# Side-chain changes in a minibinder against Cas2

The target is the CRISPR-associated endoribonuclease Cas2 from a Thermoprotei archaeon.

Target sequence: MRVVVVFDIPVGYDWLRDELRERLKDFGGVFLQRSVYEIECDWSVFEKLLRVVESVLRKGAGRVDFIFPCGKCYSGIRVIGGELD

Starting binder sequence: NPAGEPLEIVIRVSVPPGGRELRPSVYFYPASAWRRLRRAMLRIDEDDSLSEDEKTRRDSAAIDFAFARWARLLEERQ

In silico complex, binder last:
Amino acid sequence: MRVVVVFDIPVGYDWLRDELRERLKDFGGVFLQRSVYEIECDWSVFEKLLRVVESVLRKGAGRVDFIFPCGKCYSGIRVIGGELD
Amino acid sequence: NPAGEPLEIVIRVSVPPGGRELRPSVYFYPASAWRRLRRAMLRIDEDDSLSEDEKTRRDSAAIDFAFARWARLLEERQ
Repeated sequence: MRVVVVFDIPVGYDWLRDELRERLKDFGGVFLQRSVYEIECDWSVFEKLLRVVESVLRKGAGRVDFIFPCGKCYSGIRVIGGELD
Repeated sequence: NPAGEPLEIVIRVSVPPGGRELRPSVYFYPASAWRRLRRAMLRIDEDDSLSEDEKTRRDSAAIDFAFARWARLLEERQ
């Protein structure tokens, strides 16, 4: 499945932004534009990506939005601390 | 989806300054709204008069505005 990743890391957290970019690239992330990457992955890889992104954000602050091009993409998507059904 | 547009699922993961608990959220977002946000972010990036910090602040504001609007629409369900 294709996931678009938009990140928003506050001013003063450049080291965190750099780490996040490296982690996105580790998962096969492709640069689209400033603060926007695209990743082709399956559900199990996506779940790992979510855990890694959580780990990165906890070192500081920020938010990451995962946008799925299909509004009816239903393949076990989960949120940290919640569930998307 | 009143216009019949495809809706995109958005999963948000956020940690506020100060290291508080993660706040996951789910949004349903029209594809046209996402394209509009993406274009706005690109225009900010292309503005050579803005510093990197200013671009970051402008991006945050654009994202906040877009998602606050859609979050409100989701809350207005009948």

All structures and binding effects described here are computed, and none has been measured.

## The first strand and the neighbouring helices

The first variant combines V13P in the binder's first strand with D45A in its first helix, and predicted binding is greatly reduced. In the starting design, Val13 rests against target Leu57 and forms a backbone hydrogen bond with target Val64, while Asp45 lies against target Arg34. The variant has no reliable bound structure. Proline lacks an amide hydrogen and may disrupt the strand pairing here, but its effect cannot be separated from that of D45A. The starting design remains the running best.

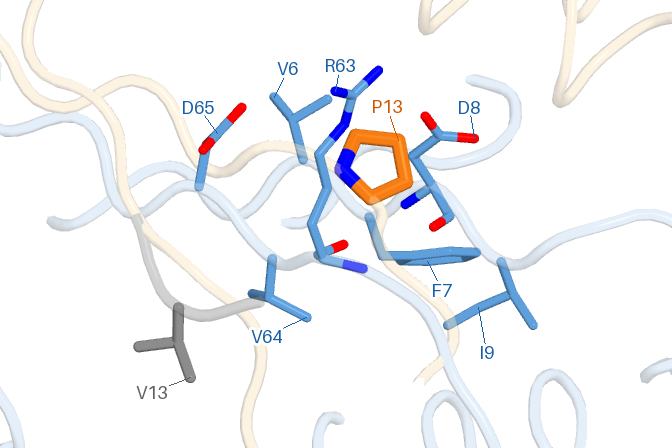
V13P is laid onto the earlier design's pose near target Arg63, Val64 and Asp65, with the old side chain gray, the new one orange and target residues blue. In every panel, a dashed line is a polar contact in that particular model; some don't hold up in repeat predictions, and the text doesn't count them.

D48E, in a binder loop, leaves predicted binding essentially unchanged and is not kept. Neither residue makes a persistent contact with the target, so lengthening the side chain probably has little to act on.

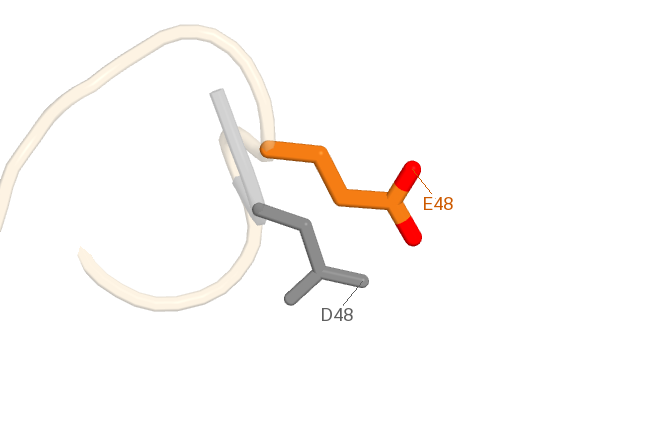
D48E is shown with no target residue near enough to draw.

With S14A in the first strand, predicted affinity stays about level, and the change is set aside. Serine and alanine both touch target Arg63, which suggests that the hydroxyl adds little.

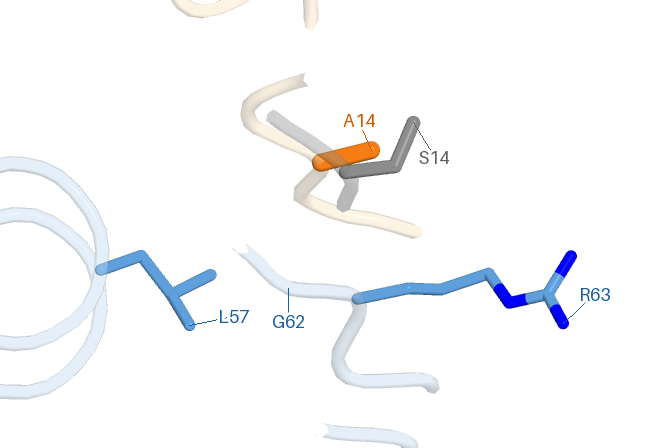
S14A is shown with target Leu57, Gly62 and Arg63.

R12E reverses a charge on the same strand and is computed to be roughly neutral. Binder Arg12 forms a salt bridge with target Asp65 but sits beside the like charge of target Arg63. Glu12 instead has a like-charged neighbour in Asp65, and binder Val13 gains contact with target Leu50. With opposite charges adjacent on the target, either binder charge may be a compromise. Arg12 stays.

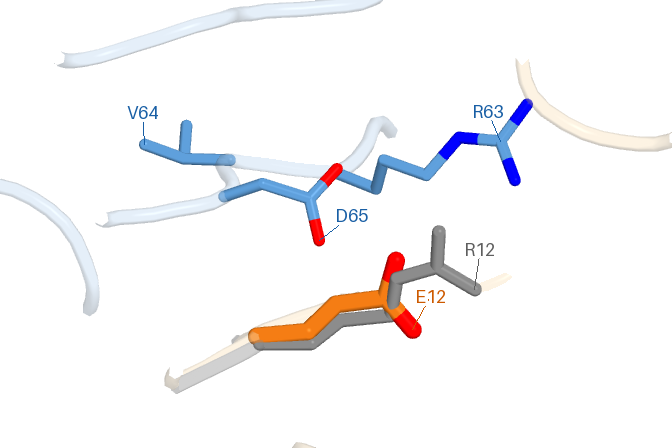
R12E is shown beside target Arg63, Val64 and Asp65.

The variant with L7M in the first strand and W34Y in the first helix is predicted to bind about as well as the running best. Binder residue 7 only grazes target Cys70 in either form. Trp34 covers target Val4, Val6, Val36 and Ile67, whereas tyrosine reaches only Val4 and Ile67. The smaller ring appears adequate for this hydrophobic patch, at least alongside L7M. Neither change is kept.

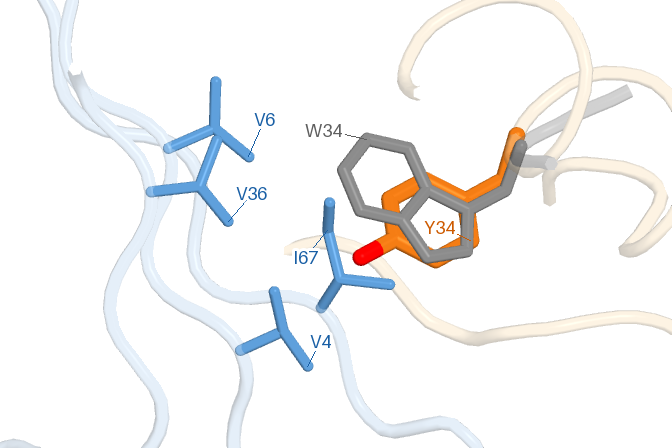
W34Y is shown with target Val4, Val6, Val36 and Ile67.

E8D shortens a first-strand side chain, with no appreciable change in predicted binding. Glu8 lies against target Ile67 and Pro69, while Asp8 touches target Ile67 and Phe68 and hydrogen bonds to the backbone of target Cys70. Binder Phe67 also loses contact with target Asp65. These gains and losses may offset each other, and the change is dropped.

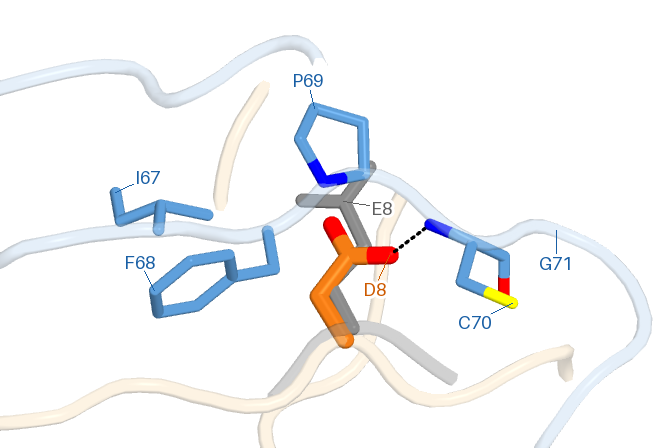
E8D is shown with target Ile67, Phe68, Pro69 and Cys70.

Predicted affinity is about the same after I9V, at the next strand position. Valine preserves the backbone hydrogen bond and packing with target Phe68 but no longer reaches target Leu84, a contact that seems dispensable here. The running best does not change.

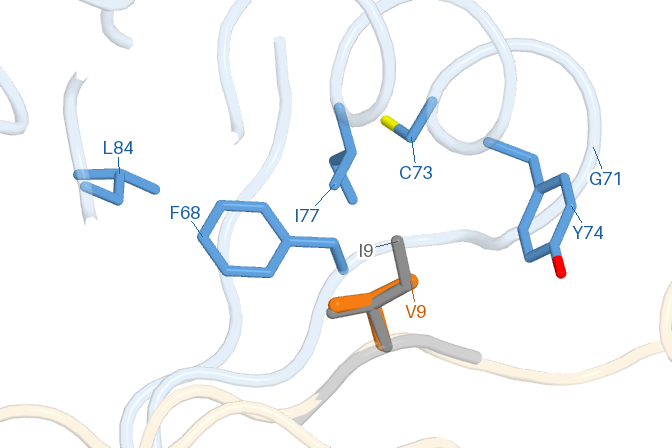
I9V is shown among target Phe68, Tyr74, Ile77 and Leu84.

## The second helix

T56M and D59E, made together in the second helix, are computed to be strongly unfavorable. Binder Thr56 touches target Val11 and hydrogen bonds to target Arg34, which also forms a salt bridge with binder Asp59. The variant cannot be placed on the target with confidence. Methionine removes the hydroxyl and glutamate extends the reach of the charge, so either could upset the polar network around Arg34. Both are discarded.

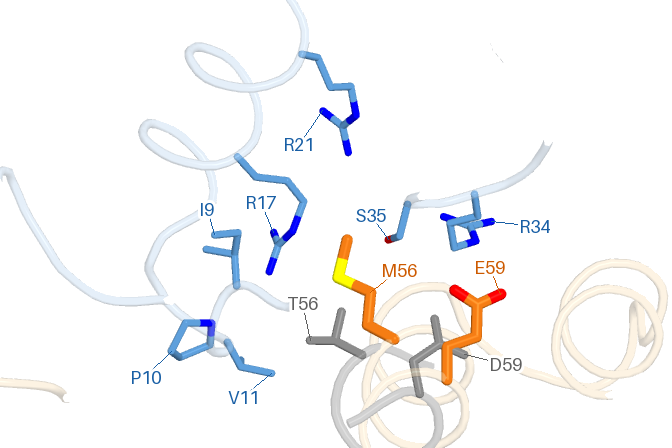
T56M and D59E are shown near target Val11, Arg17, Arg34 and Ser35.

F67Y, farther along this helix, leaves predicted binding about where it was. The binder's ring still lies against target Asp65, and the added hydroxyl hydrogen bonds to it. That bond may only repay the cost of taking water away from the polar groups. The starting design is still the running best.

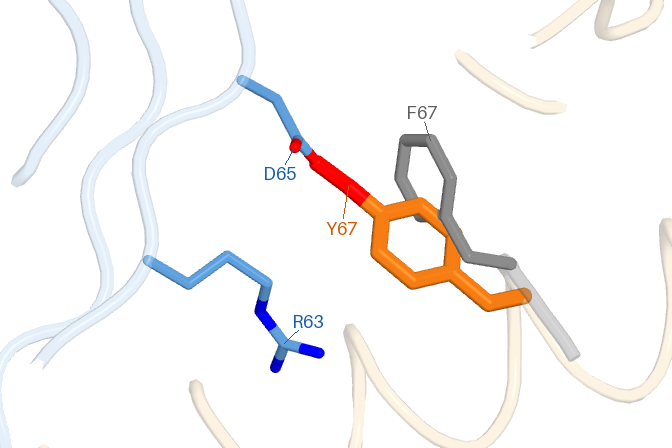
F67Y is shown with target Arg63 and Asp65.

## The strands beside the target's C-terminal region

I9P places proline in the first strand, and predicted binding is greatly improved. Pro9 retains the packing and backbone hydrogen bond with target Phe68, which is possible because proline's carbonyl can still act as an acceptor. It gives up target Leu84 and meets target Tyr74 and Ile77. Valine also lost Leu84, without benefit, so the gain more plausibly comes from the new packing or from the ring holding the backbone in a suitable shape. This variant becomes the running best.

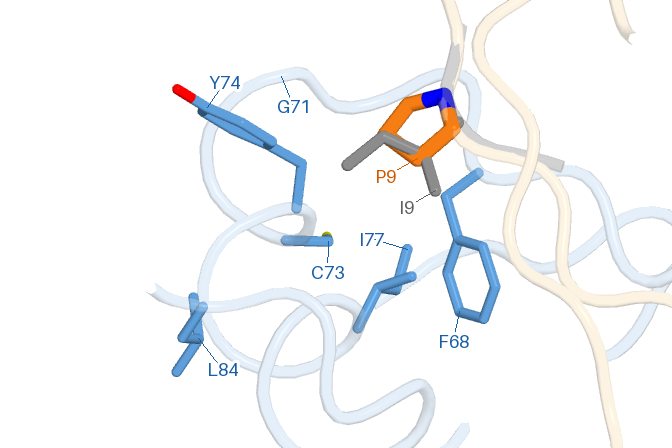
I9P is shown among target Phe68, Tyr74, Ile77 and Leu84.

Adding P24R and V26L in the second strand increases predicted affinity. Pro24 scarcely reaches target Glu54, whereas Arg24 forms a salt bridge with it, lies against target Leu84 and hydrogen bonds to that leucine's backbone. Leu26 touches target Ile77, as valine did. Binder Ile11, Val13 and Leu22 gain contacts with target Leu84, Val64 and Glu54, respectively. Binder Glu21 loses both a salt bridge with target Arg58 and a like-charge approach to Glu54. The arginine offers the more obvious explanation, but neither change is tested alone. Both are carried forward.

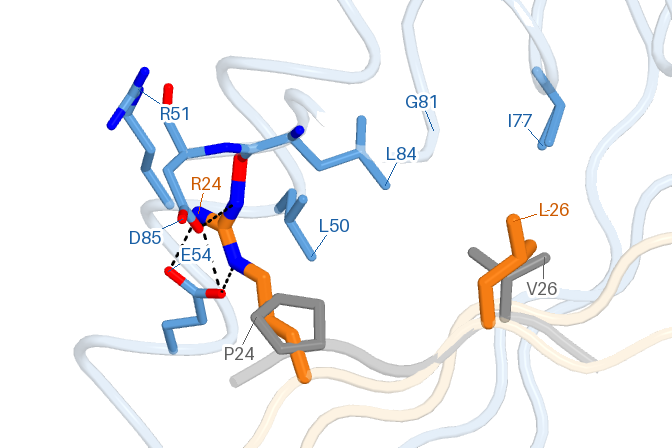
P24R and V26L are shown with target Leu50, Glu54, Ile77 and Leu84.

The next variant pairs P9V with K55L in the second helix and is predicted to bind far worse. In the running best, Pro9 sits against target Phe68, Tyr74 and Ile77, and Lys55 against target Arg34. No dependable complex emerges for the variant. Losing proline probably contributes, yet Val9 was compatible with a bound structure earlier, so K55L or the altered second strand may also matter. Pro9 and Lys55 are retained.

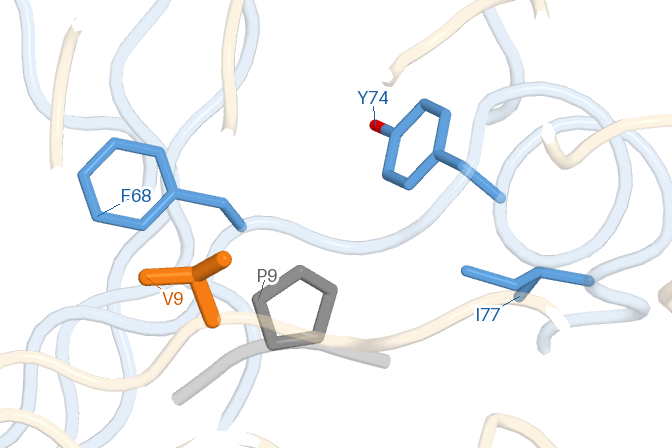
P9V is shown with target Phe68, Tyr74 and Ile77.

## The first helix

L42R, in the first helix, has little effect on predicted binding and is not adopted. Arginine keeps leucine's contact with target Gln33 and adds a hydrogen bond to it. The cost of ordering a long, charged side chain may cancel what the bond provides.

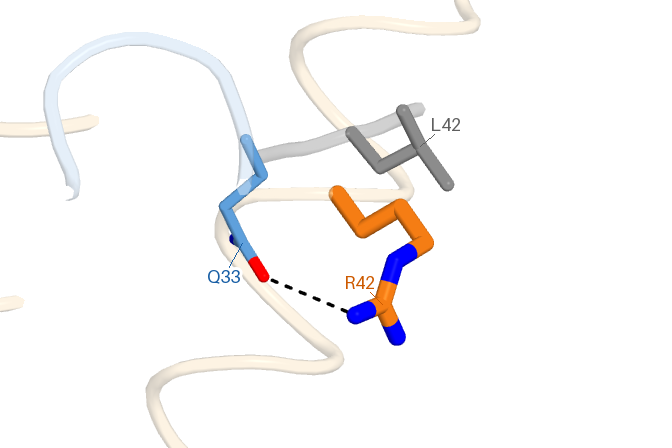
L42R is shown beside target Gln33.

When R38L and M41W are introduced in the same helix, predicted affinity decreases sharply. Arg38 hydrogen bonds to target Gln33, and Met41 touches target Val6. In the variant the binder shifts position: Leu38 meets target Ile77 instead, and Trp41 covers target Val6 and Val36. Binder Trp34 gains target Pro69 and Ile77, and binder Asp45 forms a salt bridge with target Arg34.

The first strand, however, loses the contacts of Leu7 and Pro9 with target Tyr74 and of Val10 with target Asp65. A lost polar anchor, added bulk or both may displace the binder, and the new contacts apparently do not compensate. Neither change is kept.

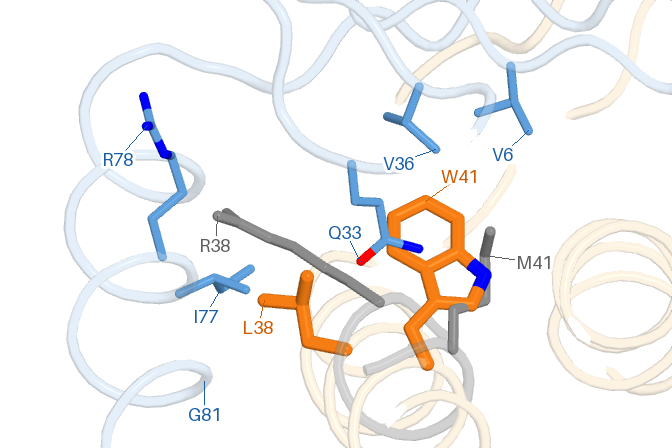
R38L and M41W are shown with the old binder laid onto the new pose, near target Val6, Gln33, Val36 and Ile77.

## The paired strands and the second helix's charges

V13G in the first strand, combined with D64L in the second helix, greatly reduces predicted binding. In the running best, Val13 nestles against target Glu54, Leu57 and Val64 and pairs with the Val64 backbone, while binder Asp64 forms a salt bridge with target Arg63. The variant's placement is too uncertain to assign contacts. Glycine removes the side chain and may loosen the strand, and leucine cannot form the salt bridge, so either could be responsible. The pair is dropped.

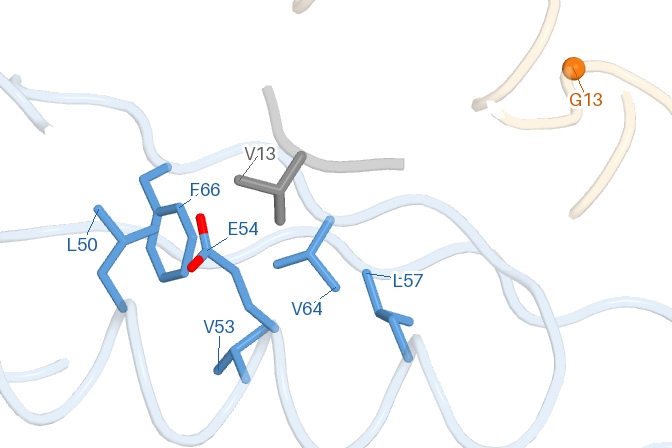
V13G is laid onto the earlier design's pose, near target Glu54, Leu57, Val64 and Phe66.

E8Y, in the first strand, is computed to be favorable. At this stage Glu8 touches target Pro69 and has a hydrogen bond, involving backbone, with target Tyr74. Tyr8 lacks that bond but lies across target Ile67 and Pro69. Binder Tyr27 gains a hydrogen bond to target Asp65, while binder Ile11 loses contact with target Leu84. Acidic residues at position 8 also reached Ile67 earlier, so the benefit may reflect an aromatic ring's closer chemical match to this nonpolar surface. The variant becomes the running best.

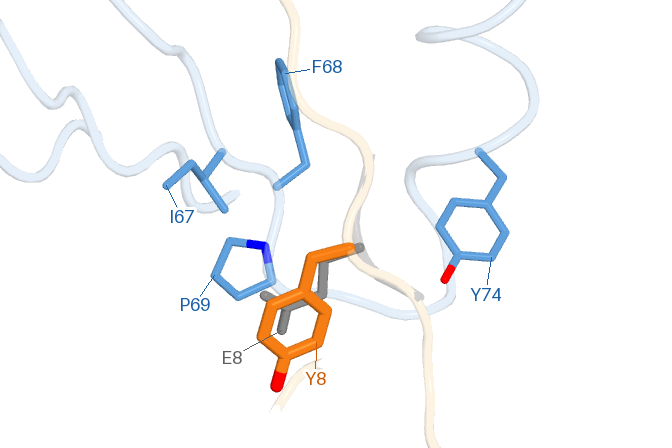
E8Y is shown with target Ile67, Phe68, Pro69 and Tyr74.

With V15R in the first strand and E52R in the second helix, the design is predicted to bind worse. Arg15 keeps the backbone bond to target Gly62, but trades valine's packing against target Leu57 and Ala61 for contact with target Arg58 and hydrogen bonds to the target backbone at Arg58 and Gly60. Arg52 keeps a backbone hydrogen bond with target Arg34 but loses glutamate's salt bridge. Binder Lys55 also leaves Arg34, and binder Tyr27 loses its bond to target Asp65. Added positive charge near target arginines or lost nonpolar packing could explain the decline, and neither change is kept.

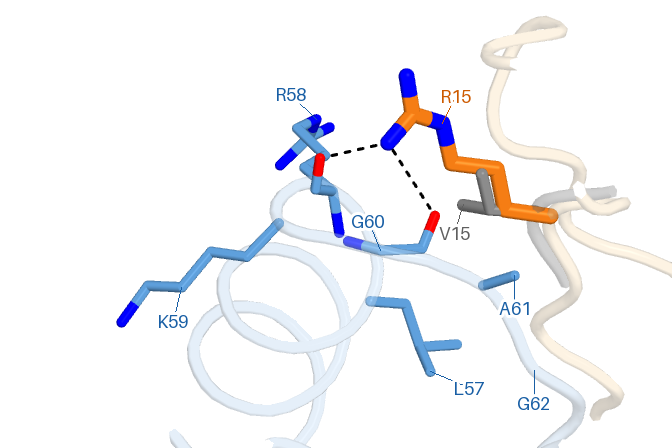
V15R is shown with target Leu57, Arg58, Gly60, Ala61 and Gly62.

## The whole interface

The best design overall carries E8Y, I9P, P24R and V26L. It has a confidently modelled interface and is predicted to bind far better than the starting design.

Final binder sequence: NPAGEPLYPVIRVSVPPGGRELRRSLYFYPASAWRRLRRAMLRIDEDDSLSEDEKTRRDSAAIDFAFARWARLLEERQ

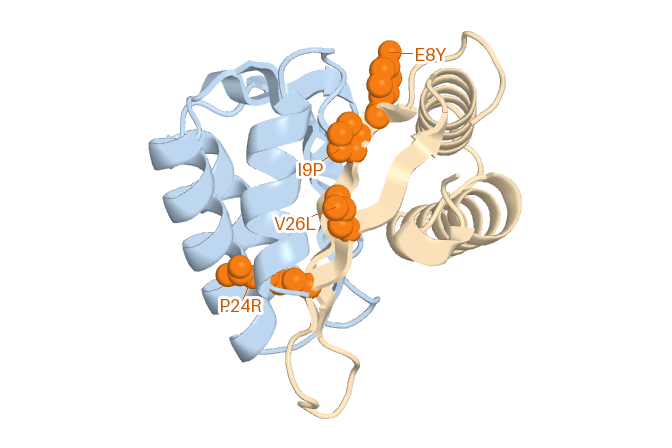
The final complex is shown with the target pale blue, the binder pale orange and the side chains that differ from the start as orange spheres.

The predictions favor a binder strand that pairs, through positions 9, 11, 13 and 15, with the backbone of target Phe68, Phe66, Val64 and Gly62, and carries nonpolar side chains at those positions. Proline at binder position 9, facing target Tyr74 and Ile77, and tyrosine at position 8, over target Ile67 and Pro69, are each supported by a single change. On the second strand, Arg24 near target Glu54 and Leu26 against target Ile77 are favored as a pair.

On the helices, the predictions favor retaining polar partners for the target: binder Glu52, Thr56 and Asp59 around target Arg34, binder Asp64 against target Arg63, and binder Arg38 at target Gln33. This evidence comes from paired changes, so individual contributions remain uncertain. An aromatic residue at binder position 34 covers the patch around target Val4 and Ile67, while binder positions 12, 14, 42, 48 and 67 tolerate the substitutions tried.

With the same caution about paired changes, the predictions argue against proline or glycine at binder position 13, a bulky ring at 41 together with loss of Arg38, and arginines at 15 and 52. An extra hydrogen bond alone, as at binder position 42 or 67, brings no evident gain in predicted affinity.